Interviewer: What is the target, and where does the binder sit?

Designer: The target is a glyoxalase. The site spans several strands and neighbouring loops, with hydrophobic, polar and charged side chains. The structures and the effects of substitutions all come from computation, not from experiment.

Interviewer: The target sequence is: MNRVTHFEIPSEHPEVSMKFFADVFGWKFEQFCEQQYWLAISGDESTPGINGAIMKPVERNQPVCNTINVQNLDETIQKIEKAGGKIVKPKFAIPSYGWLAFFMDTDGNCHGIVEEDKAAR

The starting design, a three-helix minibinder of 64 residues, is: DYRRASIFLLNLVYRNPNMTREEKWDFVRAASILMDAMLKDGSPEAIELSRELKRKISEALARQ

A model of the two together, with the target as the first chain:
């Protein structure tokens, strides 16, 4: 818990970025949908590492967004706010899977937090 | 339960054939996180479900 488990890398030229990561690191990409969002598979699940995504930015100068798995989303939200962060997308459910929220750290970088909870509604 | 979460996401896209750009963005981020969790689980059932969900969602969004 409290480790990054998913990343989102925005790119103004996603095909160029995907070729770069494929050529240098061997990443594989699968276009998820027409929204210019590609799943990034960074390696075999038996090796250390995490997967993520590359996508076209939705905001100018959009930073990399890391998603952190946490034990308790509500407690983490309170800690974020006390430490000077800001919740930019309030807690919401992926029913039967868990809870998700997004926050801005003290430097203005966006990150996600996710709590796995089969009872989420 | 990955299957129930997958059905929820699929029904969401079918019930909203005219999703706004922001709604589509929120949806694909949530779906990506779920699909990554299924791949990390690594069971044959979770892997197959992840592939099925990706294909069906991609088809549904393409029709909008």
């Amino acid at each position: 818990m409290n480790r990054v488990t998913h990343f989102e890398i925005p790119s103004e030229h996603p095909e160029v970025s995907m070729k770069f990561f494929a050529d240098v690191f061997g990443w594989k990409f699968e276009q998820f949908c027409e929204q210019q969002y590609w799943l990034a598979i960074s390696g075999d699940e038996s090796t250390p590492g995490i997967n993520g995504a590359i996508m076209k930015p939705v905001e100018r100068n959009q930073p990399v967004c890391n998603t952190i798995n946490v034990q308790n989303l509500d407690e983490t939200i309170q800690k974020i706010e006390k430490a000077g962060g800001k919740i930019v997308k309030p807690k919401f459910a992926i029913p039967s899977y868990g809870w998700l929220a997004f926050f801005m750290d003290t430097d203005g970088n966006c990150h996600g937090i996710v709590e796995e909870d089969k009872a989420a509604r | 339960d990955y299957r129930r979460a997958s059905i929820f996401l699929l029904n969401l896209v079918y019930r909203n054939p005219n999703m706004t750009r922001e709604e589509k963005w929120d949806f694909v981020r949530a779906a990506s996180i779920l699909m990554d969790a299924m791949l990390k689980d690594g069971s044959p059932e979770a892997i197959e479900l992840s592939r099925e969900l990706k294909r069906k969602i991609s088809e549904a969004l393409a029709r909008q």

Binder L61, in helix 3, has no steady target contact. Would L61Y strengthen predicted binding?

Designer: No, it stays about the same. The tyrosine reaches target C33, but binder S32 loses a hydrogen bond to target Y37, perhaps offsetting that gain. Leucine stays.

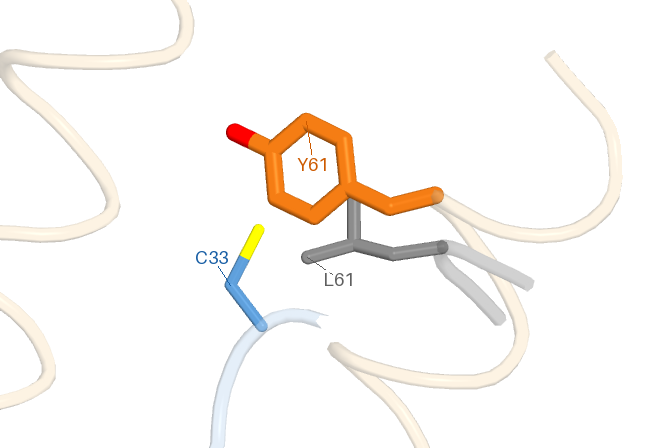
L61Y beside target C33, with the old side chain gray, the new one orange and target residues blue. In every panel, a dashed line is a polar contact in that particular model; only those that persist from model to model count as bonds in the text.

Interviewer: Binder A5, in helix 1, touches target S96. Binder R29, in helix 2, lies against target F102 and forms a salt bridge with target E8. Will the target be held less tightly after A5I with R29P?

Designer: Yes, less tightly, the prediction says. This mutant cannot be placed reliably, so its contacts are unknown. Proline removes the charge and may disrupt the helix, but neither substitution is tested alone.

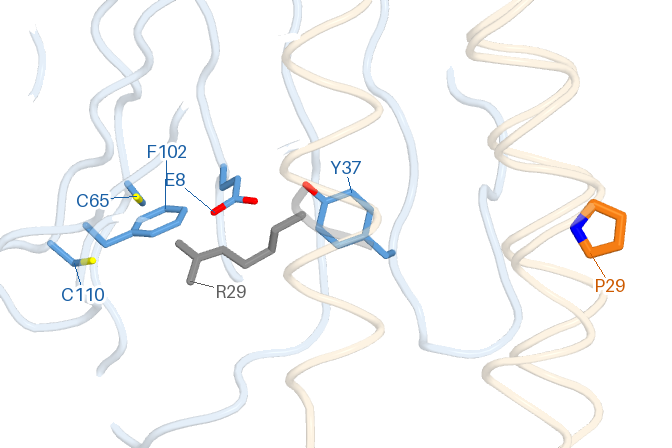
R29P laid onto the earlier design's pose, with target E8, Y37, C65, F102 and C110.

Interviewer: In helix 2, binder W25 touches target Y37, M55 and V58, while binder V28 touches target F32 and Y37. Is the predicted effect of W25R with V28I on affinity positive, negative or null?

Designer: Positive, and both are carried forward. The arginine keeps only target V58, while the isoleucine adds target C33 and Q35 to valine's contacts. Its extra carbon may fill that space better, though either substitution could be responsible.

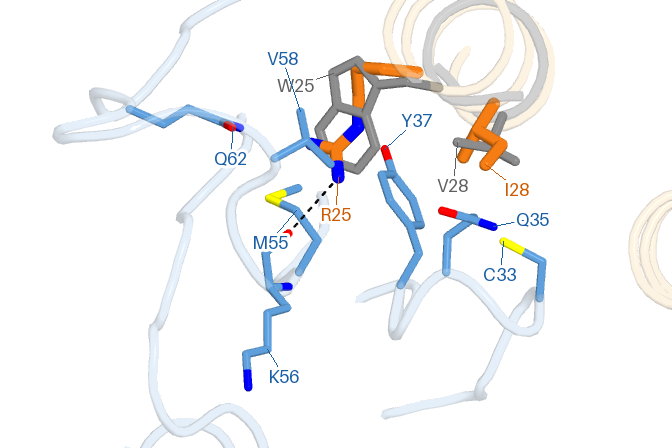
W25R and V28I with target C33, Q35, Y37, M55, K56, V58 and Q62.

Interviewer: Binder A5 now grazes target I94 through Y97, and binder R21, in helix 2, hydrogen-bonds to the backbone of target V58. Is A5N with R21M predicted to improve on the best design so far?

Designer: No, it is a step backward, with no dependable binding arrangement. Methionine's side chain cannot donate that hydrogen bond, and asparagine suits helices less than alanine does. Either could contribute.

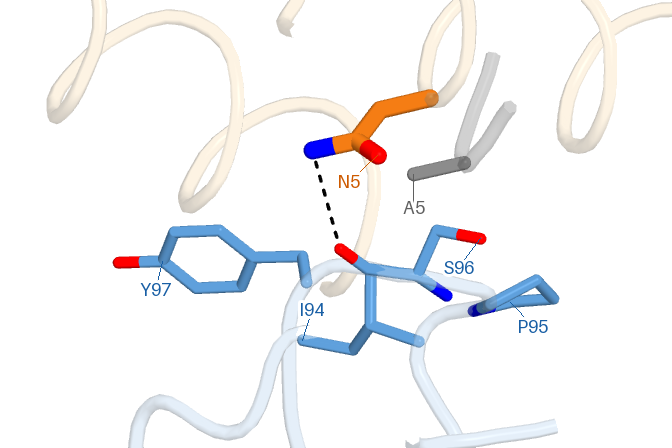
A5N with target I94, P95, S96 and Y97.

Interviewer: Binder D36, in helix 2, hydrogen-bonds to target N51 but sits near the like charge of target E45. Does D36A make the association less stable?

Designer: Yes, the modelled association is less stable, and its geometry is uncertain. Aspartate's polar contact seems to be worth more than relief from the repulsion.

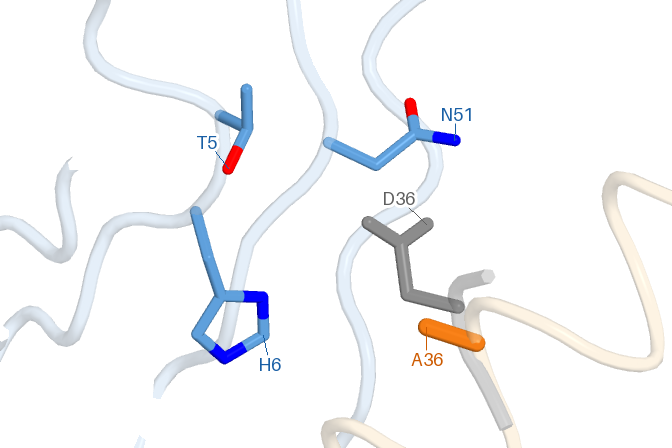
D36A with target T5, H6 and N51.

Interviewer: Binder L61 now rests against target C33. Would L61I hurt the binder's grip?

Designer: Yes, predicted binding weakens. Isoleucine touches target Q35 instead, while binder S58 meets target C33. Branching next to the backbone may suit this helix less well.

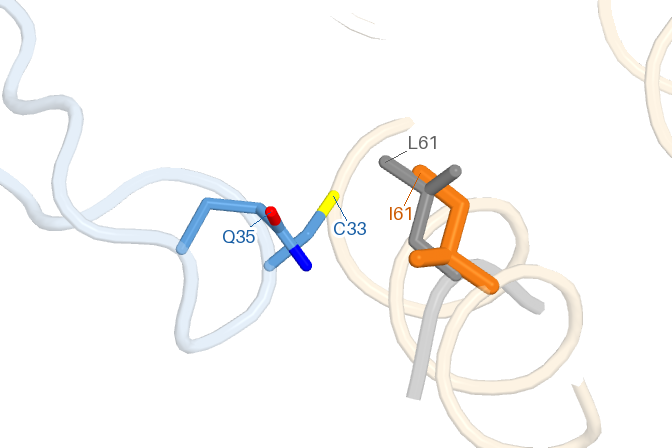
L61I with target C33 and Q35.

Interviewer: Binder K40, in helix 2, only brushes target E45. If the binder carried K40R, would binding get stronger?

Designer: Yes, it is predicted to, and K40R is kept. Arginine lies against target T5 and hydrogen-bonds to its backbone, while binder D36 gains a hydrogen bond to target H6. Arginine's longer reach and multiple donors probably help.

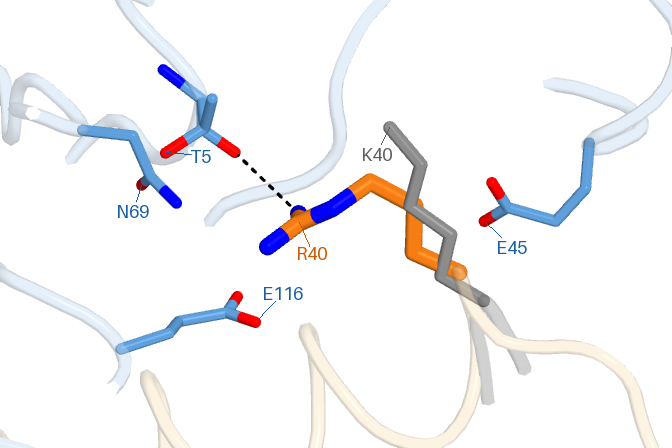
K40R with target T5, E45, N69 and E116.

Interviewer: Binder M35, in helix 2, contacts target F32 and L39. Will the target be bound less tightly after M35I?

Designer: No, about equally tightly in the model. Isoleucine keeps both contacts, suggesting that either hydrophobic shape serves here. Methionine stays.

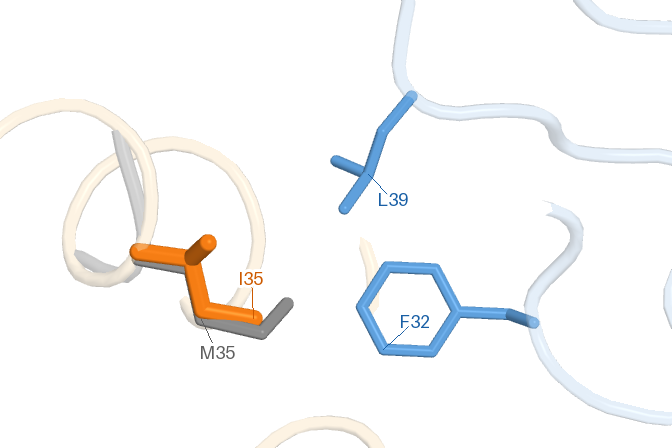
M35I with target F32 and L39.

Interviewer: Binder A5 still skims target I94 through Y97. Is the effect of A5G on affinity positive, negative or null?

Designer: The computed effect is strongly negative. Glycine makes a backbone hydrogen bond with target P95, while binder K54 loses contact with target F32. Glycine's flexibility may destabilize helix 1 enough to outweigh the new bond.

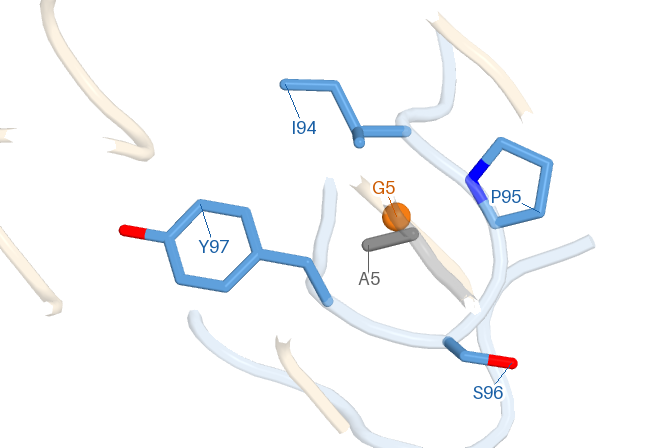
A5G with target I94, P95, S96 and Y97.

Interviewer: Binder R29 still meets target E8 and F102. Binder K54, in helix 3, touches target E30, F32 and L39 and hydrogen-bonds to the backbone of target Q31. Is R29M with K54A a predicted improvement?

Designer: No, a large step backward. Methionine keeps arginine's neighbours without the salt bridge, and alanine retains only target F32. Removing positive charges beside target glutamates is a likely cause, though each substitution's share is unknown.

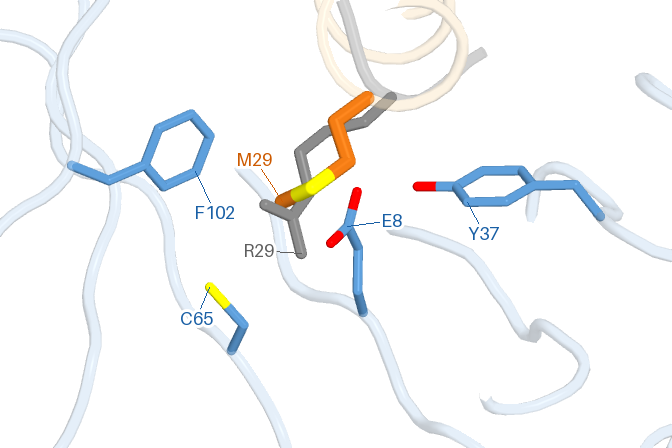
R29M with target E8, Y37, C65 and F102.

Interviewer: Binder I28 sits against target F32, Q35 and Y37. Does I28P make the complex less stable?

Designer: Yes, its predicted stability falls. Proline touches target C33 and Y37 but gives up the other contacts. Lacking a backbone amide hydrogen, it probably also strains helix 2.

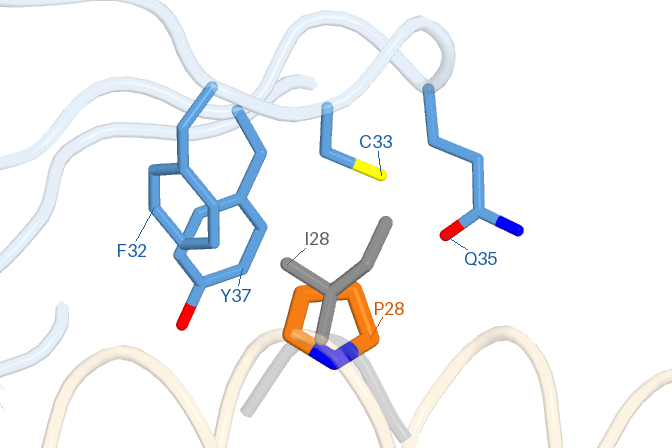
I28P with target F32, C33, Q35 and Y37.

Interviewer: Binder R4, in helix 1, lies near another positive charge, target R121. Would R4I loosen the binder's grip?

Designer: Yes, binding is expected to weaken. Isoleucine removes the repulsion and touches target S96, but binder L9 loses target I94 and binder M35 loses target L39. Those indirect losses may outweigh the local gain.

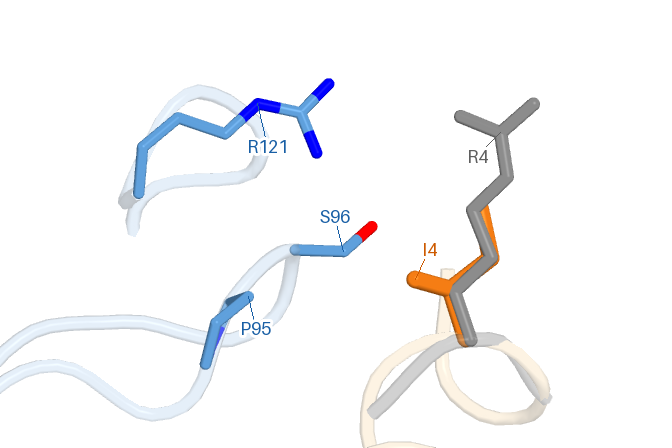
R4I with target P95, S96 and R121.

Interviewer: Binder R29 pairs with target E8 and touches target F102, and one helical turn along, binder I33 touches target H6. Would R29I with I33S make binding stronger?

Designer: No, predicted binding becomes much weaker, and the binder sits differently. The new isoleucine scarcely reaches target S96, and the serine meets target P95. Together they probably remove helix 2's anchorage on the target's strands.

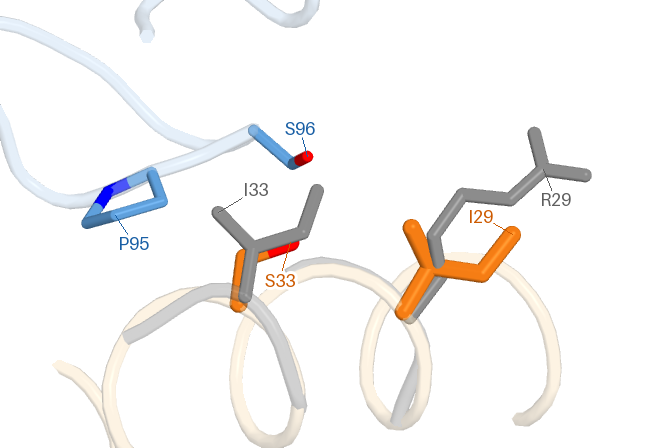
I33S and R29I with target P95 and S96, the old binder laid onto the new pose.

Interviewer: In the best design so far, binder L61 touches target Q35. Will the target be held less tightly after L61R?

Designer: Yes, far less tightly in the prediction. Arginine forms a salt bridge with target E34, but binder K54 and S58 lose their hydrogen bonds to the backbone of target Q31 and C33. The new pairing may pull helix 3 out of place.

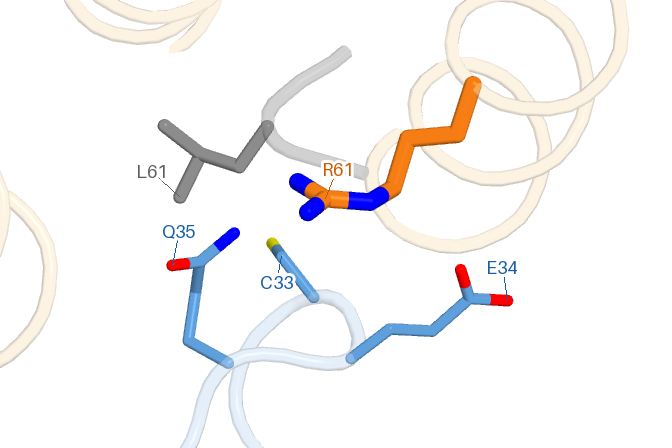
L61R with target C33, E34 and Q35, the old binder laid onto the new pose.

Interviewer: Binder I33 rests against target H6. Is the effect of I33E on affinity positive, negative or null?

Designer: Strongly negative, as modelled. The binder shifts, with the glutamate touching target P95, hydrogen-bonding to target S96 and forming a salt bridge with target R121. Its original location probably accommodates a charge poorly.

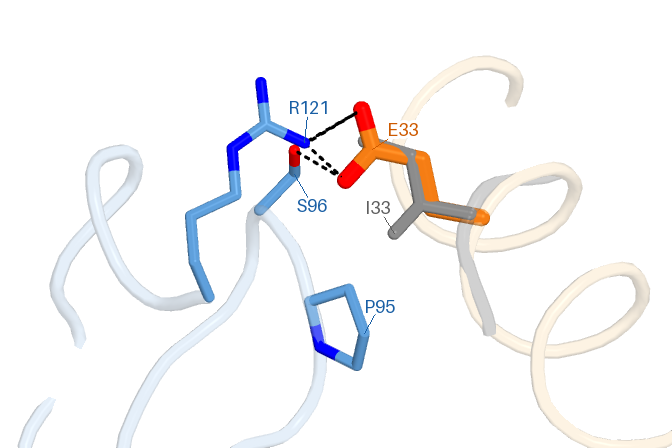
I33E with target P95, S96 and R121, the old binder laid onto the new pose.

Interviewer: Binder I57, in helix 3, leans on target F32. Is the I57Y mutant predicted to beat the best design so far?

Designer: No, it falls far behind. Tyrosine still touches target F32, but binder K54 loses target E30 and Q31, and binder M35 loses target L39. The ring may be too bulky for its neighbours to stay seated.

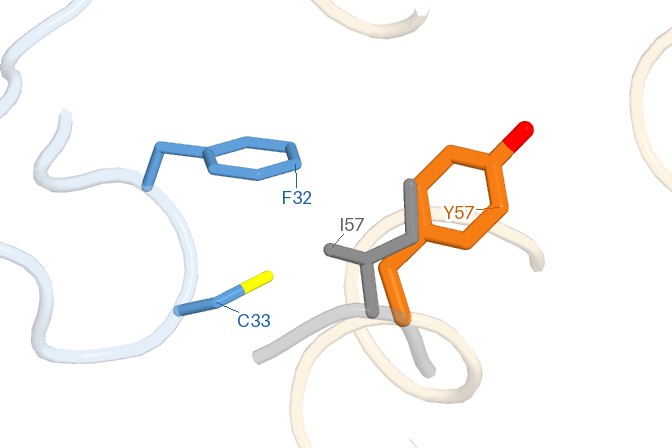
I57Y with target F32 and C33.

Interviewer: Binder F8, in helix 1, lies against target P95. Does F8D make the association less stable?

Designer: No, it is predicted to become much more stable, and F8D is carried forward. Aspartate still touches target P95 and adds a hydrogen bond to target S96 and a salt bridge with target R121. This polar match probably outweighs losses elsewhere, including the backbone hydrogen bond between binder D1 and target S96.

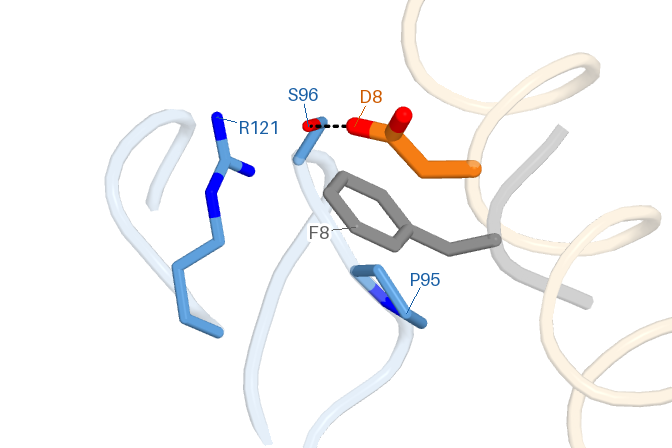
F8D with target P95, S96 and R121.

Interviewer: Binder R4 now contacts target S96. Would R4T hurt the grip?

Designer: No, predicted binding holds about steady. Threonine only grazes target S96, suggesting that this contact matters little with binder D8 present. Arginine stays.

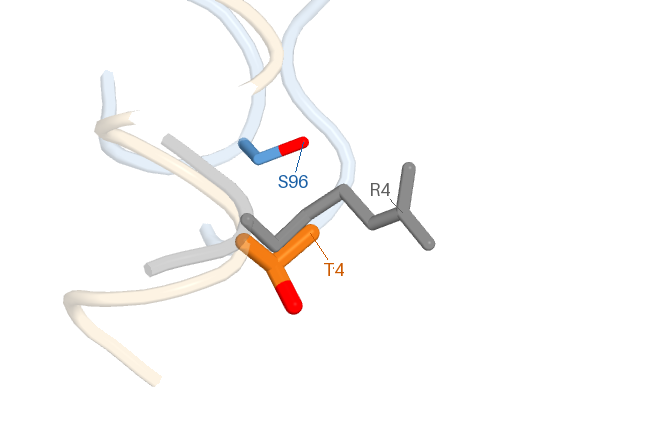
R4T with target S96.

Interviewer: Which design ranks best overall?

Designer: The one carrying F8D, W25R, V28I and K40R. Its predicted binding is far better than the starting design's, and its interface is modelled with confidence.

Its sequence is: DYRRASIDLLNLVYRNPNMTREEKRDFIRAASILMDAMLRDGSPEAIELSRELKRKISEALARQ

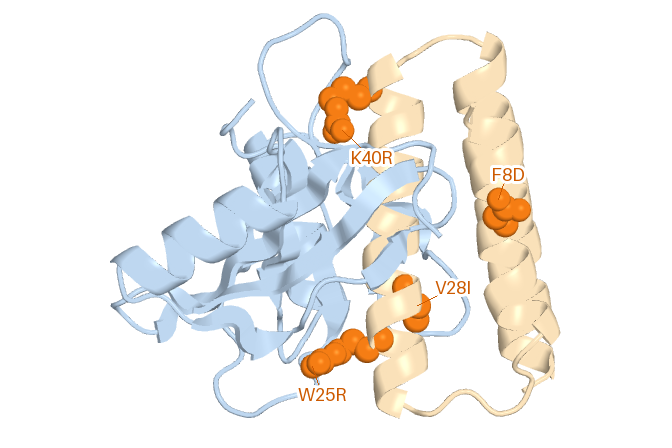
The whole final complex, with the target pale blue, the binder pale orange and side chains that differ from the start as orange spheres.

Interviewer: What does this target want from a binder?

Designer: The predictions favor an intact helix 2 with hydrophobic contacts and well-placed charges. Binder I28 and M35, with I57 from helix 3, surround target F32, while binder I33 meets target H6, I94 and L100. Aliphatic side chains suit these positions, and position 35 accepts methionine or isoleucine. Binder R25 and I28 are supported as a pair.

Around that centre, they favor aspartate at binder position 8 for target S96 and R121, aspartate at 36 for target H6 and N51, and arginine at 40 for the backbone of target T5. Binder R29 and K54, facing target E8 and E30, look worth keeping, though that evidence comes only from double mutants.

In the binder, the predictions argue against proline in helix 2, glycine at 5, glutamate at 33, tyrosine at 57, and isoleucine or arginine at 61. They favor a new salt bridge where it can form with the rest of the interface largely in place.